# A Minibinder on the Surface of a MarR Family Regulator

The binder covered a mixed surface on its target, a MarR family transcriptional regulator from Eubacteriales: a hydrophobic helix, a tryptophan-bearing tail and a patch of charged side chains.

Target: MITQKGYEELVKIDSIRTLRVFLKLAQLANFEGNTSVTQSVIAKELNLKNKSNVNIAIAELFQKDFIRKKIEGKKITYYLNPDYFVTQKGYKVLQKDYENLNFDISLALKNLNWEEI

Starting binder, 93 residues: NLAEALSRRALDILNHPERYRNFRELLTALIRALRRAGFDIMADYVEDFKRHLARKPPSRRARILRNFRKKFGRVLEIAIRDRRRRAAAAAAQ

The predicted pose of the binder on its target:
């Protein structure tokens, strides 16, 4: 379930592709508020020809802290920010899991694009 | 606490460019505040941005600065929130 704060922040996203990728992740999220689906699967389900379009969207979602990722070997799991998306597991429990994943300041700054015309 | 106050000072500077005579004074104050708050990576980024903006034609600077303030400000807000939440979690343990 997308929260009120989640709707407030989502409307600020200019890219429809980024919005669609977030909504797909929210659709696929399990009770634990996460999903391990691959970017190739997301691209296929959204009828996007190129996985790189999903990767750009994921980078924006990460930069804005809509999601964080957990890497376990080759497996990547995307956790949705409980400020914006909650399951019936409840905000406090979801937030503890989410807080254990780092917001990577260097990566967020690397993906900034302030020169767009 | 002190770290939180220093972090909020950085955000206050970023959100009130009208208090500064020019972009150089604004960004210099922001860099200082970020370093005092312990955000050295962000301060280094602003130093690079300041040099980059100085090389742009004056006619483009205002728009680029507005875009920077908006986008960098979001990252800063998130970084402050994340640090605060981590500190609260550590204190509870």
């Amino acid at each position: 379930m997308i929260t009120q704060k989640g709707y407030e922040e989502l409307v600020k996203i200019d890219s429809i592709r980024t919005l669609r990728v977030f909504l797909k992740l929210a659709q696929l999220a399990n009770f634990e508020g996460n999903t391990s689906v691959t970017q190739s699967v997301i691209a296929k389900e959204l009828n996007l020809k190129n996985k790189s379009n999903v990767n750009i969207a994921i980078a924006e979602l990460f930069q804005k802290d809509f999601i964080r990722k957990k890497i376990e070997g080759k497996k990547i799991t995307y956790y949705l920010n409980p400020d914006y998306f909650v399951t019936q597991k409840g905000y406090k429990v979801l937030q503890k899991d989410y807080e254990n994943l780092n917001f990577d300041i260097s990566l967020a700054l690397k993906n900034l694009n302030w020169e767009e015309i | 606490n002190l770290a939180e106050a220093l972090s909020r000072r950085a955000l206050d500077i970023l959100n009130h460019p009208e208090r500064y005579r020019n972009f150089r004074e604004l960004l210099t104050a922001l860099i200082r505040a970020l370093r005092r708050a312990g955000f050295d990576i962000m301060a280094d980024y602003v130093e690079d941005f300041k040099r980059h903006l100085a090389r742009k034609p004056p006619s483009r600077r205002a728009r680029i600065l507005r875009n920077f303030r908006k986008k960098f400000g979001r990252v800063l807000e998130i970084a402050i929130r994340d640090r605060r939440r981590r500190a609260a979690a550590a204190a509870a343990q």

All structures and effects described here were computed, and none was confirmed by experiment. Substitutions were made in the binder, and the contact partners named belong to the target unless stated otherwise.

## Helix 4 and the charged patch

The first mutant combined I78R and R86Q. Ile78 had packed against Lys64, Asp65 and Phe103, while Arg86 hydrogen-bonded to Asn102 and the backbone of Glu99 and Leu101. With both introduced, the prediction was severely impaired binding. No reliable pose emerged, although a charge beside Phe103 was a plausible liability.

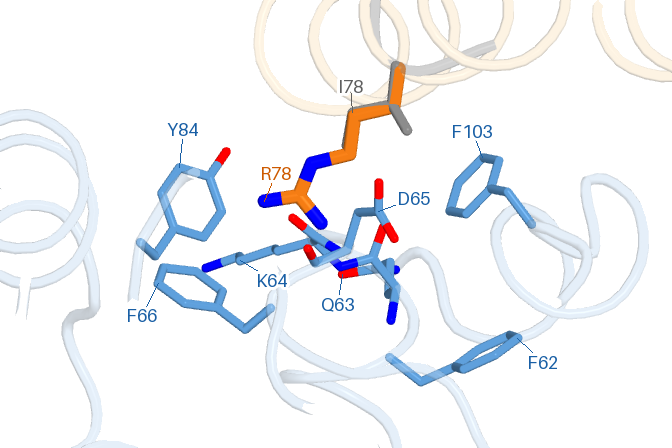
I78R, overlaid on the earlier pose near Lys64, Asp65 and Phe103, with the old side chain gray, the new one orange and target residues blue. The close-ups each come from a single predicted structure, whose polar contacts are dashed; the discussion ignores those that don't recur across predictions.

R81Q and D82P replaced an arginine paired with Asp65 and Asp83, and an aspartate that paired with Arg68 and touched Phe103. Predicted binding was greatly weakened relative to the running best. Gln81 only grazed Asp83, and Pro82 made no lasting contact. Lost salt bridges and a proline within the helix could both have contributed.

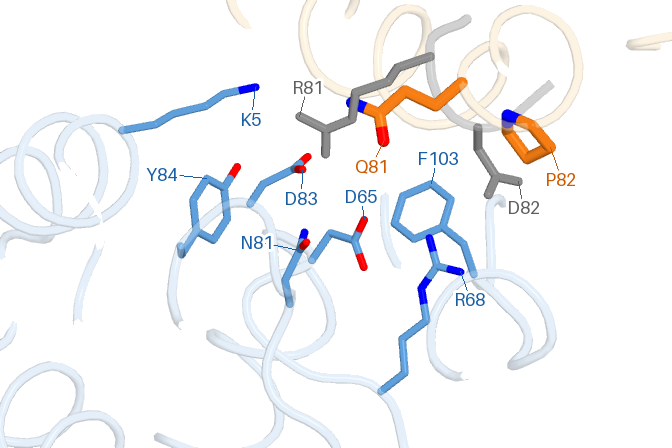
R81Q and D82P with Asp65, Arg68, Asp83 and Phe103.

I64Y and R85Q altered a contact with Trp114 and a salt bridge to Asp83. In this mutant, the modelled interaction was weakened. Tyr64 lay against Trp114 and Glu115, but Gln85 gave up the bridge, and binder Tyr45 lost its hydrogen bond to Trp114. Either substitution might have been responsible.

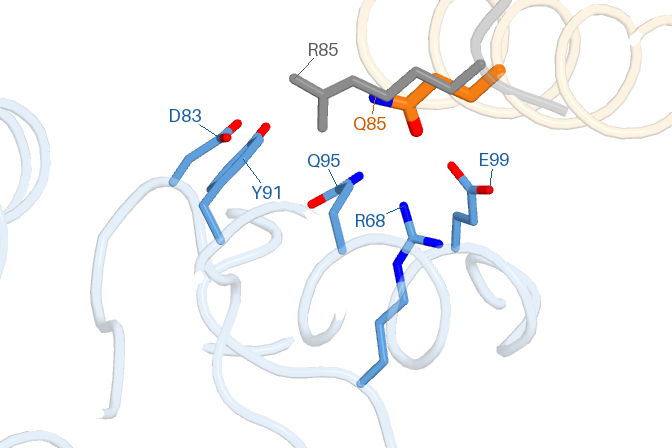
R85Q with Arg68, Asp83, Gln95 and Glu99.

D82Y alone removed the carboxylate facing Arg68. The computed call was a loss of affinity. Tyrosine packed against Arg68, Asn102 and Phe103 and hydrogen-bonded to Asn102, yet binder Arg81 also lost its bridge to Asp83. Added packing apparently could not replace charge pairing.

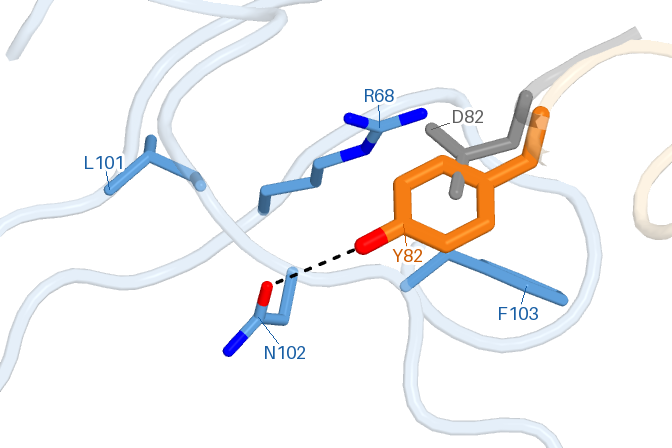
D82Y with Arg68, Asn102 and Phe103.

## The hydrophobic face and the tail

D40P changed a helix 3 residue with no persistent target contact, and V75I changed one resting on Phe103, Ala108 and Leu109. The predicted consequence for complex formation was a gain, and this mutant became the running best. Ile75 kept those partners and reached Gln63 and Leu112. Its extra methylene probably filled space, though Pro40, still out of contact, may have helped indirectly.

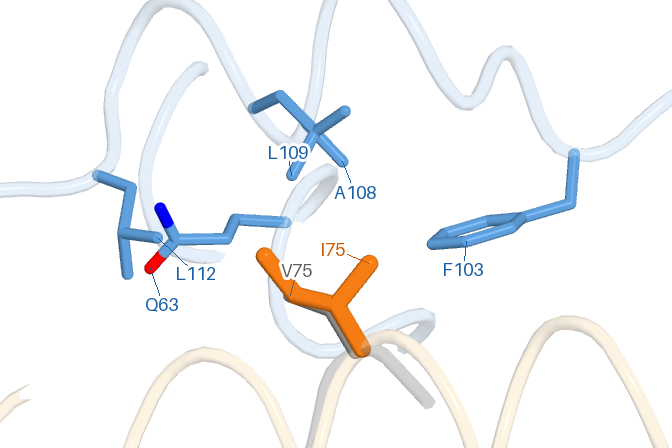
V75I with Gln63, Phe103, Ala108, Leu109 and Leu112.

M42L, at a contact with Ile105, was paired with I78R, at the site against Lys64, Asp65 and Phe103. The mutant was expected to bind far less tightly than the running best. Again the pose was uncertain, casting suspicion on the arginine common to both cases.

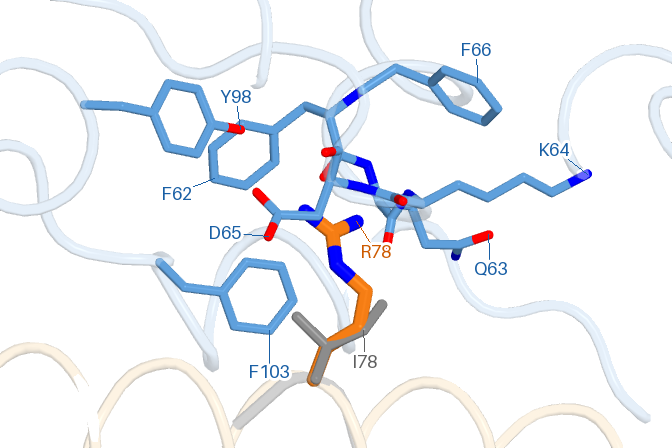
I78R, overlaid on the earlier pose near Lys64, Asp65 and Phe103.

F49V and I64L reshaped two side chains lying against Trp114. With these in place, binding was predicted to improve, and both were carried forward. Each still touched Trp114, Leu64 added Glu115, and binder Leu53, Asn67 and Phe72 gained contacts with Trp114, Ile117 and Leu112, respectively. The pair perhaps let the tail settle more closely, despite the loss of binder Tyr45's hydrogen bond.

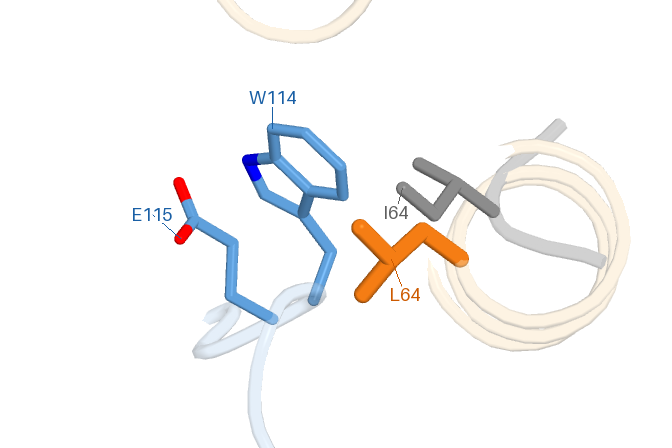
I64L with Trp114 and Glu115.

Y45W and K71Q came next. Tyr45 had touched Leu109, Leu112 and Trp114, while Lys71 lay on Leu112 and hydrogen-bonded to the backbone of Asn113 and Glu116. Computed binding fell far below the running best. Trp45 kept the same partners, but Gln71 merely packed against Leu112 and Ile117, and binder Lys56 lost its bridge to Glu115. The tail had probably lost anchorage, though added bulk at 45 could also have mattered.

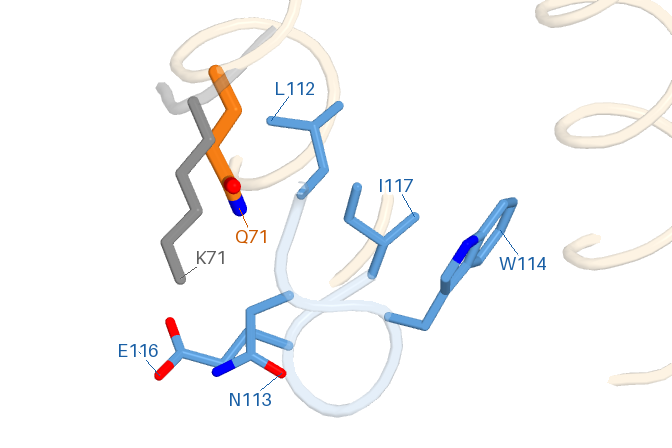
K71Q with Leu112, Asn113, Glu116 and Ile117.

## The edges of the interface

R86K altered the arginine that bonded to Asn102 and the backbone of Glu99 and Leu101, close to the like charge of Arg68. The modelled interaction was strengthened, making this mutant the running best. Lysine kept the backbone bonds, lost Asn102 and remained near Arg68, so the contacts did not explain the gain.

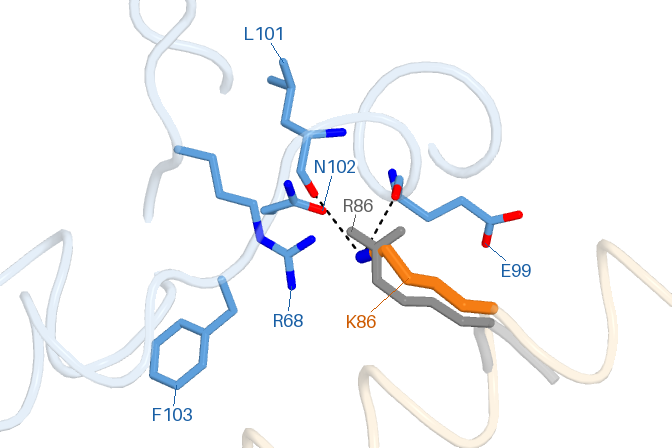
R86K with Arg68, Glu99, Leu101 and Asn102.

M42L, at Ile105, was then combined with A89R, where alanine had only brushed Glu99. The predicted call was essentially no change, and the running best stood. Leu42 added Leu109, and Arg89 touched Lys96 and paired with Glu99. Binder Lys86, however, exchanged its backbone bonds for one to Asn102, possibly offsetting these additions.

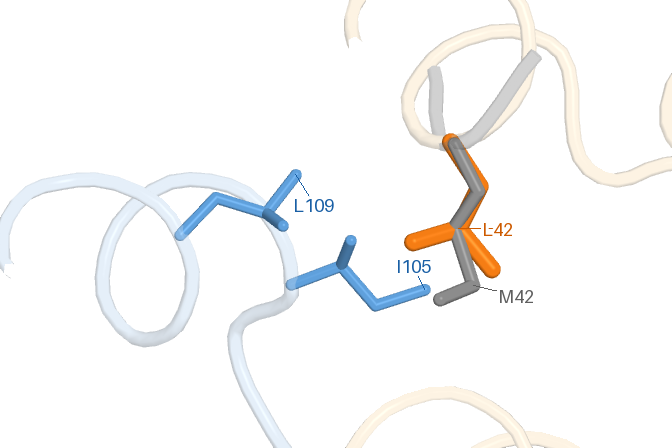
M42L with Ile105 and Leu109.

L64D and K86H replaced the leucine against Trp114 and Glu115 and the lysine bonded to the Glu99 and Leu101 backbone. The computed consequence was a large loss. His86 bonded to Glu99 and Asn102, while Asp64 brought a negative charge beside Glu115. Repulsion was a likely contributor, although the substitutions were not separated.

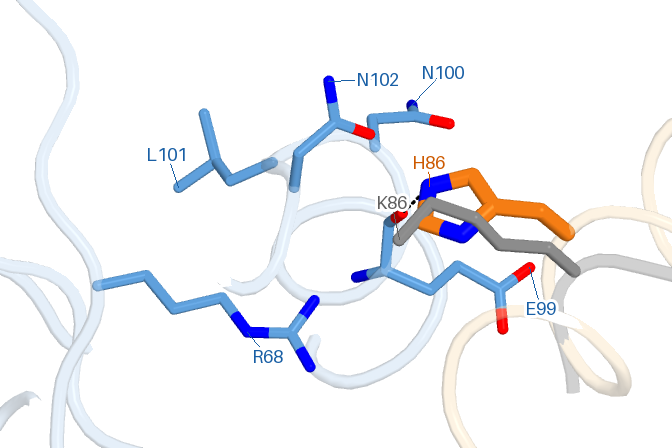
K86H with Glu99, Leu101 and Asn102.

I41E and H52S changed a residue skimming Ile105, Ser106 and Leu109 and another resting on Trp114. This mutant was expected to bind about as well as the running best and was not retained. Glu41 hydrogen-bonded to Ser106, and Ser52 bonded to Glu115 while still touching Trp114. Such bonds may have offered little advantage over bonds to water.

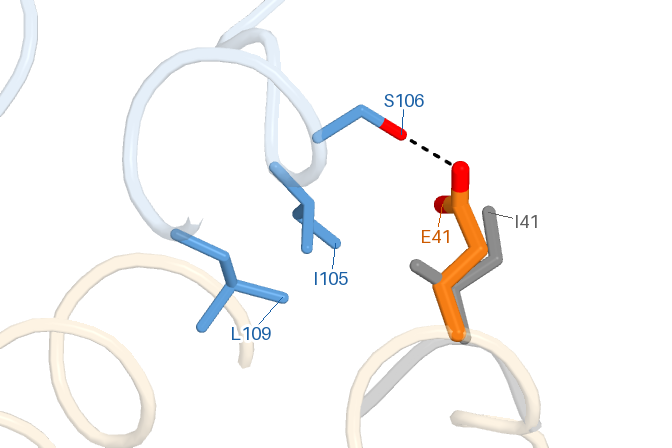
I41E with Ile105, Ser106 and Leu109.

## Along helix 4, from the tail to the charged patch

L64W and K71L altered the packing on Trp114 and Glu115 and the lysine holding the Asn113 and Glu116 backbone. With both introduced, the forecast was severe impairment. Trp64 kept its partners and bonded to the Glu115 backbone, but Leu71 offered only packing on Leu112 and Trp114. Binder Lys56 and Asn67 also lost polar links to the tail, suggesting that it had shifted.

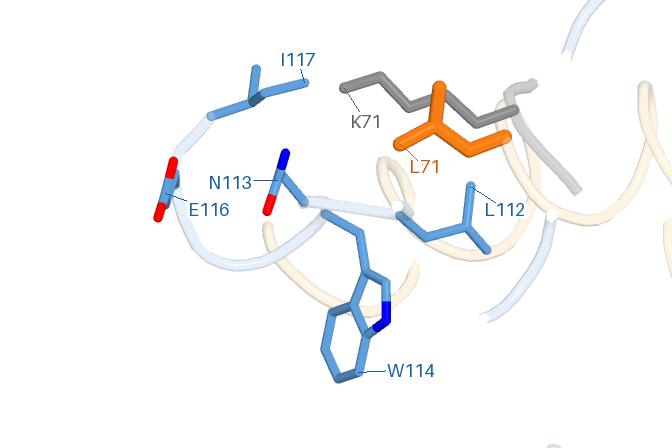
K71L with Leu112, Asn113, Trp114 and Glu116.

I78Q alone changed the isoleucine against Lys64, Asp65 and Phe103. Predicted binding was greatly weakened. Glutamine lost Lys64, while binder Arg74 lost its links to Glu9 and Tyr84, and binder Arg81 its bridge to Asp65. Together with the arginine mutants, this suggested that nonpolar packing at 78 supported the surrounding polar network.

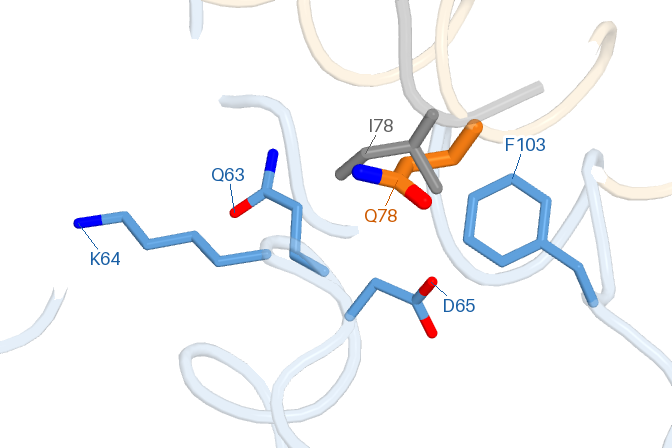
I78Q with Lys64, Asp65 and Phe103.

A89R by itself extended the alanine that grazed Glu99. The modelled interaction was preserved without improvement, so the running best remained. Arginine paired with Glu99 and bonded to Asn100 and the Lys96 backbone, but binder Lys86 again traded its backbone bonds for Asn102. The two side chains seemed to compete for one loop.

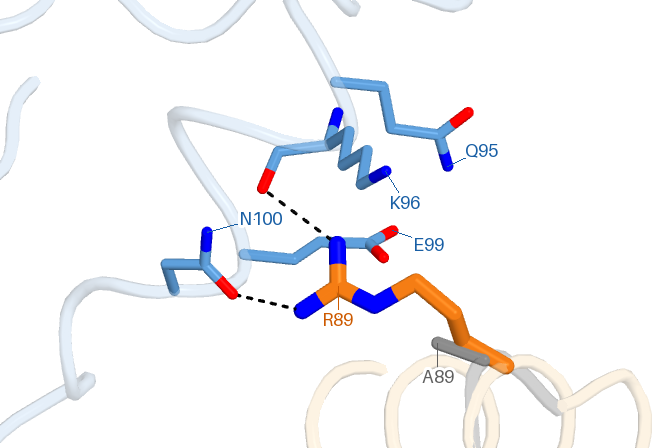
A89R with Lys96, Glu99 and Asn100.

R85A removed an arginine that paired with Asp83 while lying near the like charge of Lys5. The computed call was a loss. Alanine scarcely reached Glu99, binder Arg81 lost both salt bridges, and binder Arg74 lost Tyr84. Arg85 apparently steadied the wider network, consistent with the earlier mutant containing R85Q.

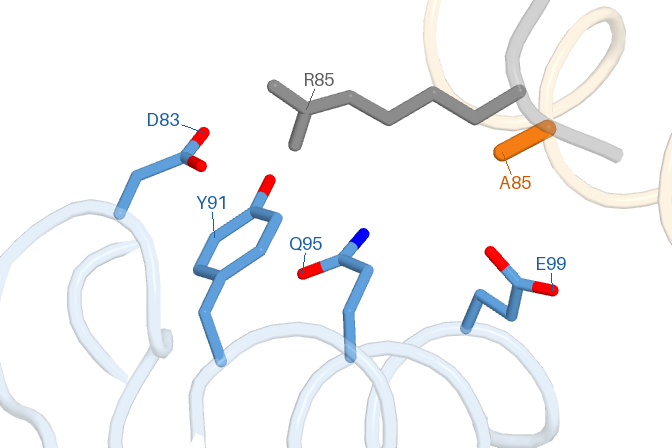
R85A with Asp83 and Glu99.

## Contacts with Ile105, Leu112 and the tail backbone

M42L alone replaced the methionine resting on Ile105. No appreciable difference in complex formation was predicted, and it was not adopted. Leucine touched both Ile105 and Leu109, so either nonpolar side chain seemed adequate. This further implicated I78R in their earlier pairing.

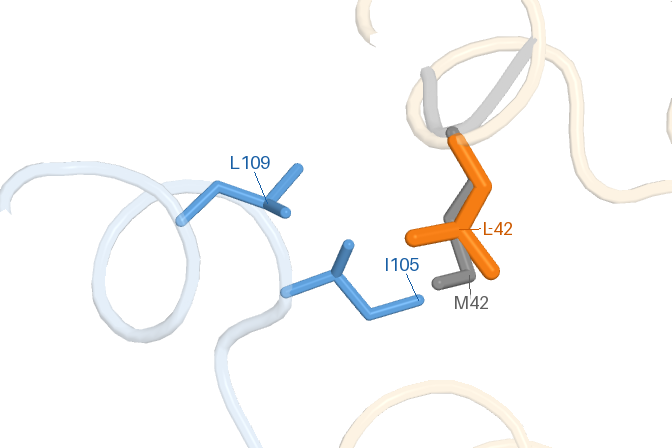
M42L with Ile105 and Leu109.

K71L and R81I removed the lysine bonded to the tail backbone and the arginine linked to Asp65, Asp83 and Tyr84. The mutant was expected to bind less tightly than the running best. Leu71 packed on Leu112 and Trp114, and Ile81 had no stable partner. Both sites had lost polar bonds, and either could have accounted for the decline.

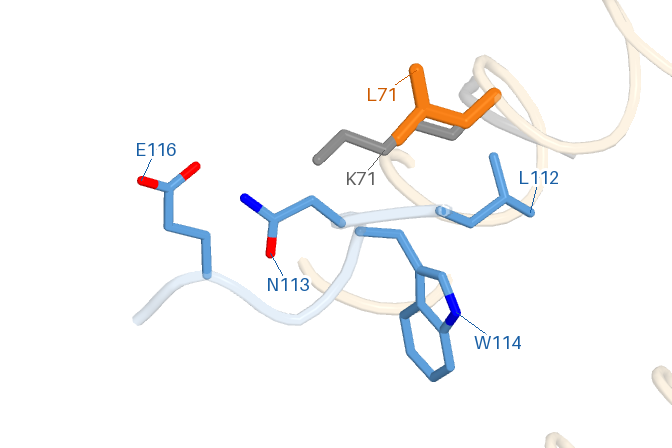
K71L with Leu112, Asn113, Trp114 and Glu116.

K71M alone replaced the lysine that lay on Leu112 and bonded to the Asn113 and Glu116 backbone. With methionine there, binding was predicted to be impaired. It packed against Asn113 and Trp114 without those bonds, and binder Asn67 lost its bond to Glu116. Similar length apparently could not stand in for the charged amine, in keeping with the glutamine and leucine mutants.

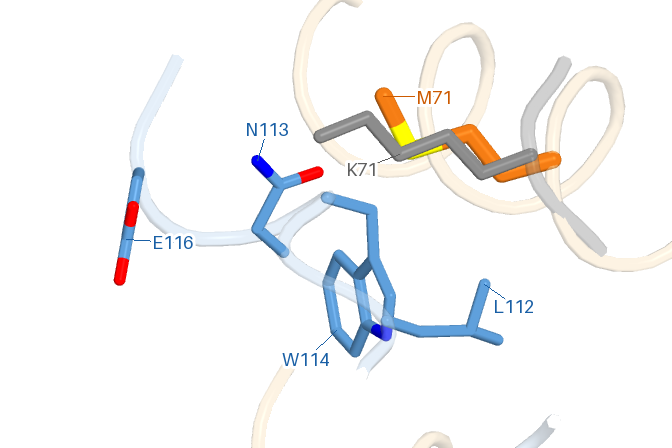
K71M with Leu112, Asn113, Trp114 and Glu116.

## The interface as a whole

The best design carried D40P, F49V, I64L, V75I and R86K. It had a confidently modelled interface and was predicted to bind far better than the starting binder.

Final binder: NLAEALSRRALDILNHPERYRNFRELLTALIRALRRAGFPIMADYVEDVKRHLARKPPSRRARLLRNFRKKFGRILEIAIRDRRRKAAAAAAQ

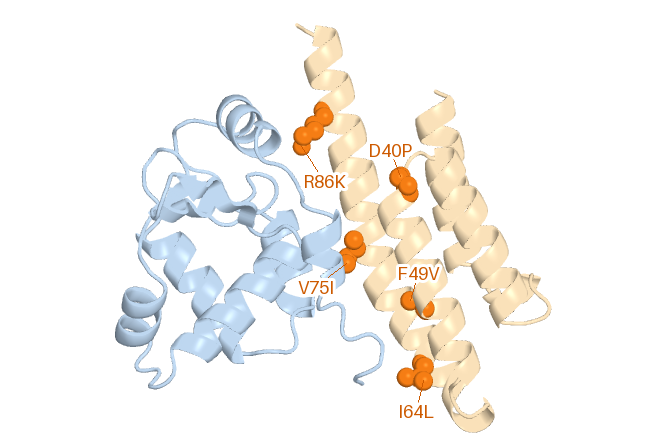
The final complex, with the target pale blue, the binder pale orange and side chains differing from the start as orange spheres.

The predictions favored a nonpolar center, with binder Ile75 and Ile78 against Phe103, and Tyr45 and Phe72 covering Leu109 and Leu112. Around Trp114, they favored the aliphatic pair Val49 and Leu64. Mutants with an acid or a large ring at 64 fared worse, though always alongside another substitution.

The favored polar anchors on the binder were Lys71 for the tail backbone, Arg81 and Arg85 for the Asp65 and Asp83 patch, Asp82 for Arg68, and Lys86 for the Glu99 and Leu101 backbone. Extra contacts at binder positions 41, 42, 52 and 89 brought no computed benefit. Above all, the predictions argued against a polar side chain at 78 and against replacing the charges at 71, 82 and 85 with neutral groups, even ones that offered new packing.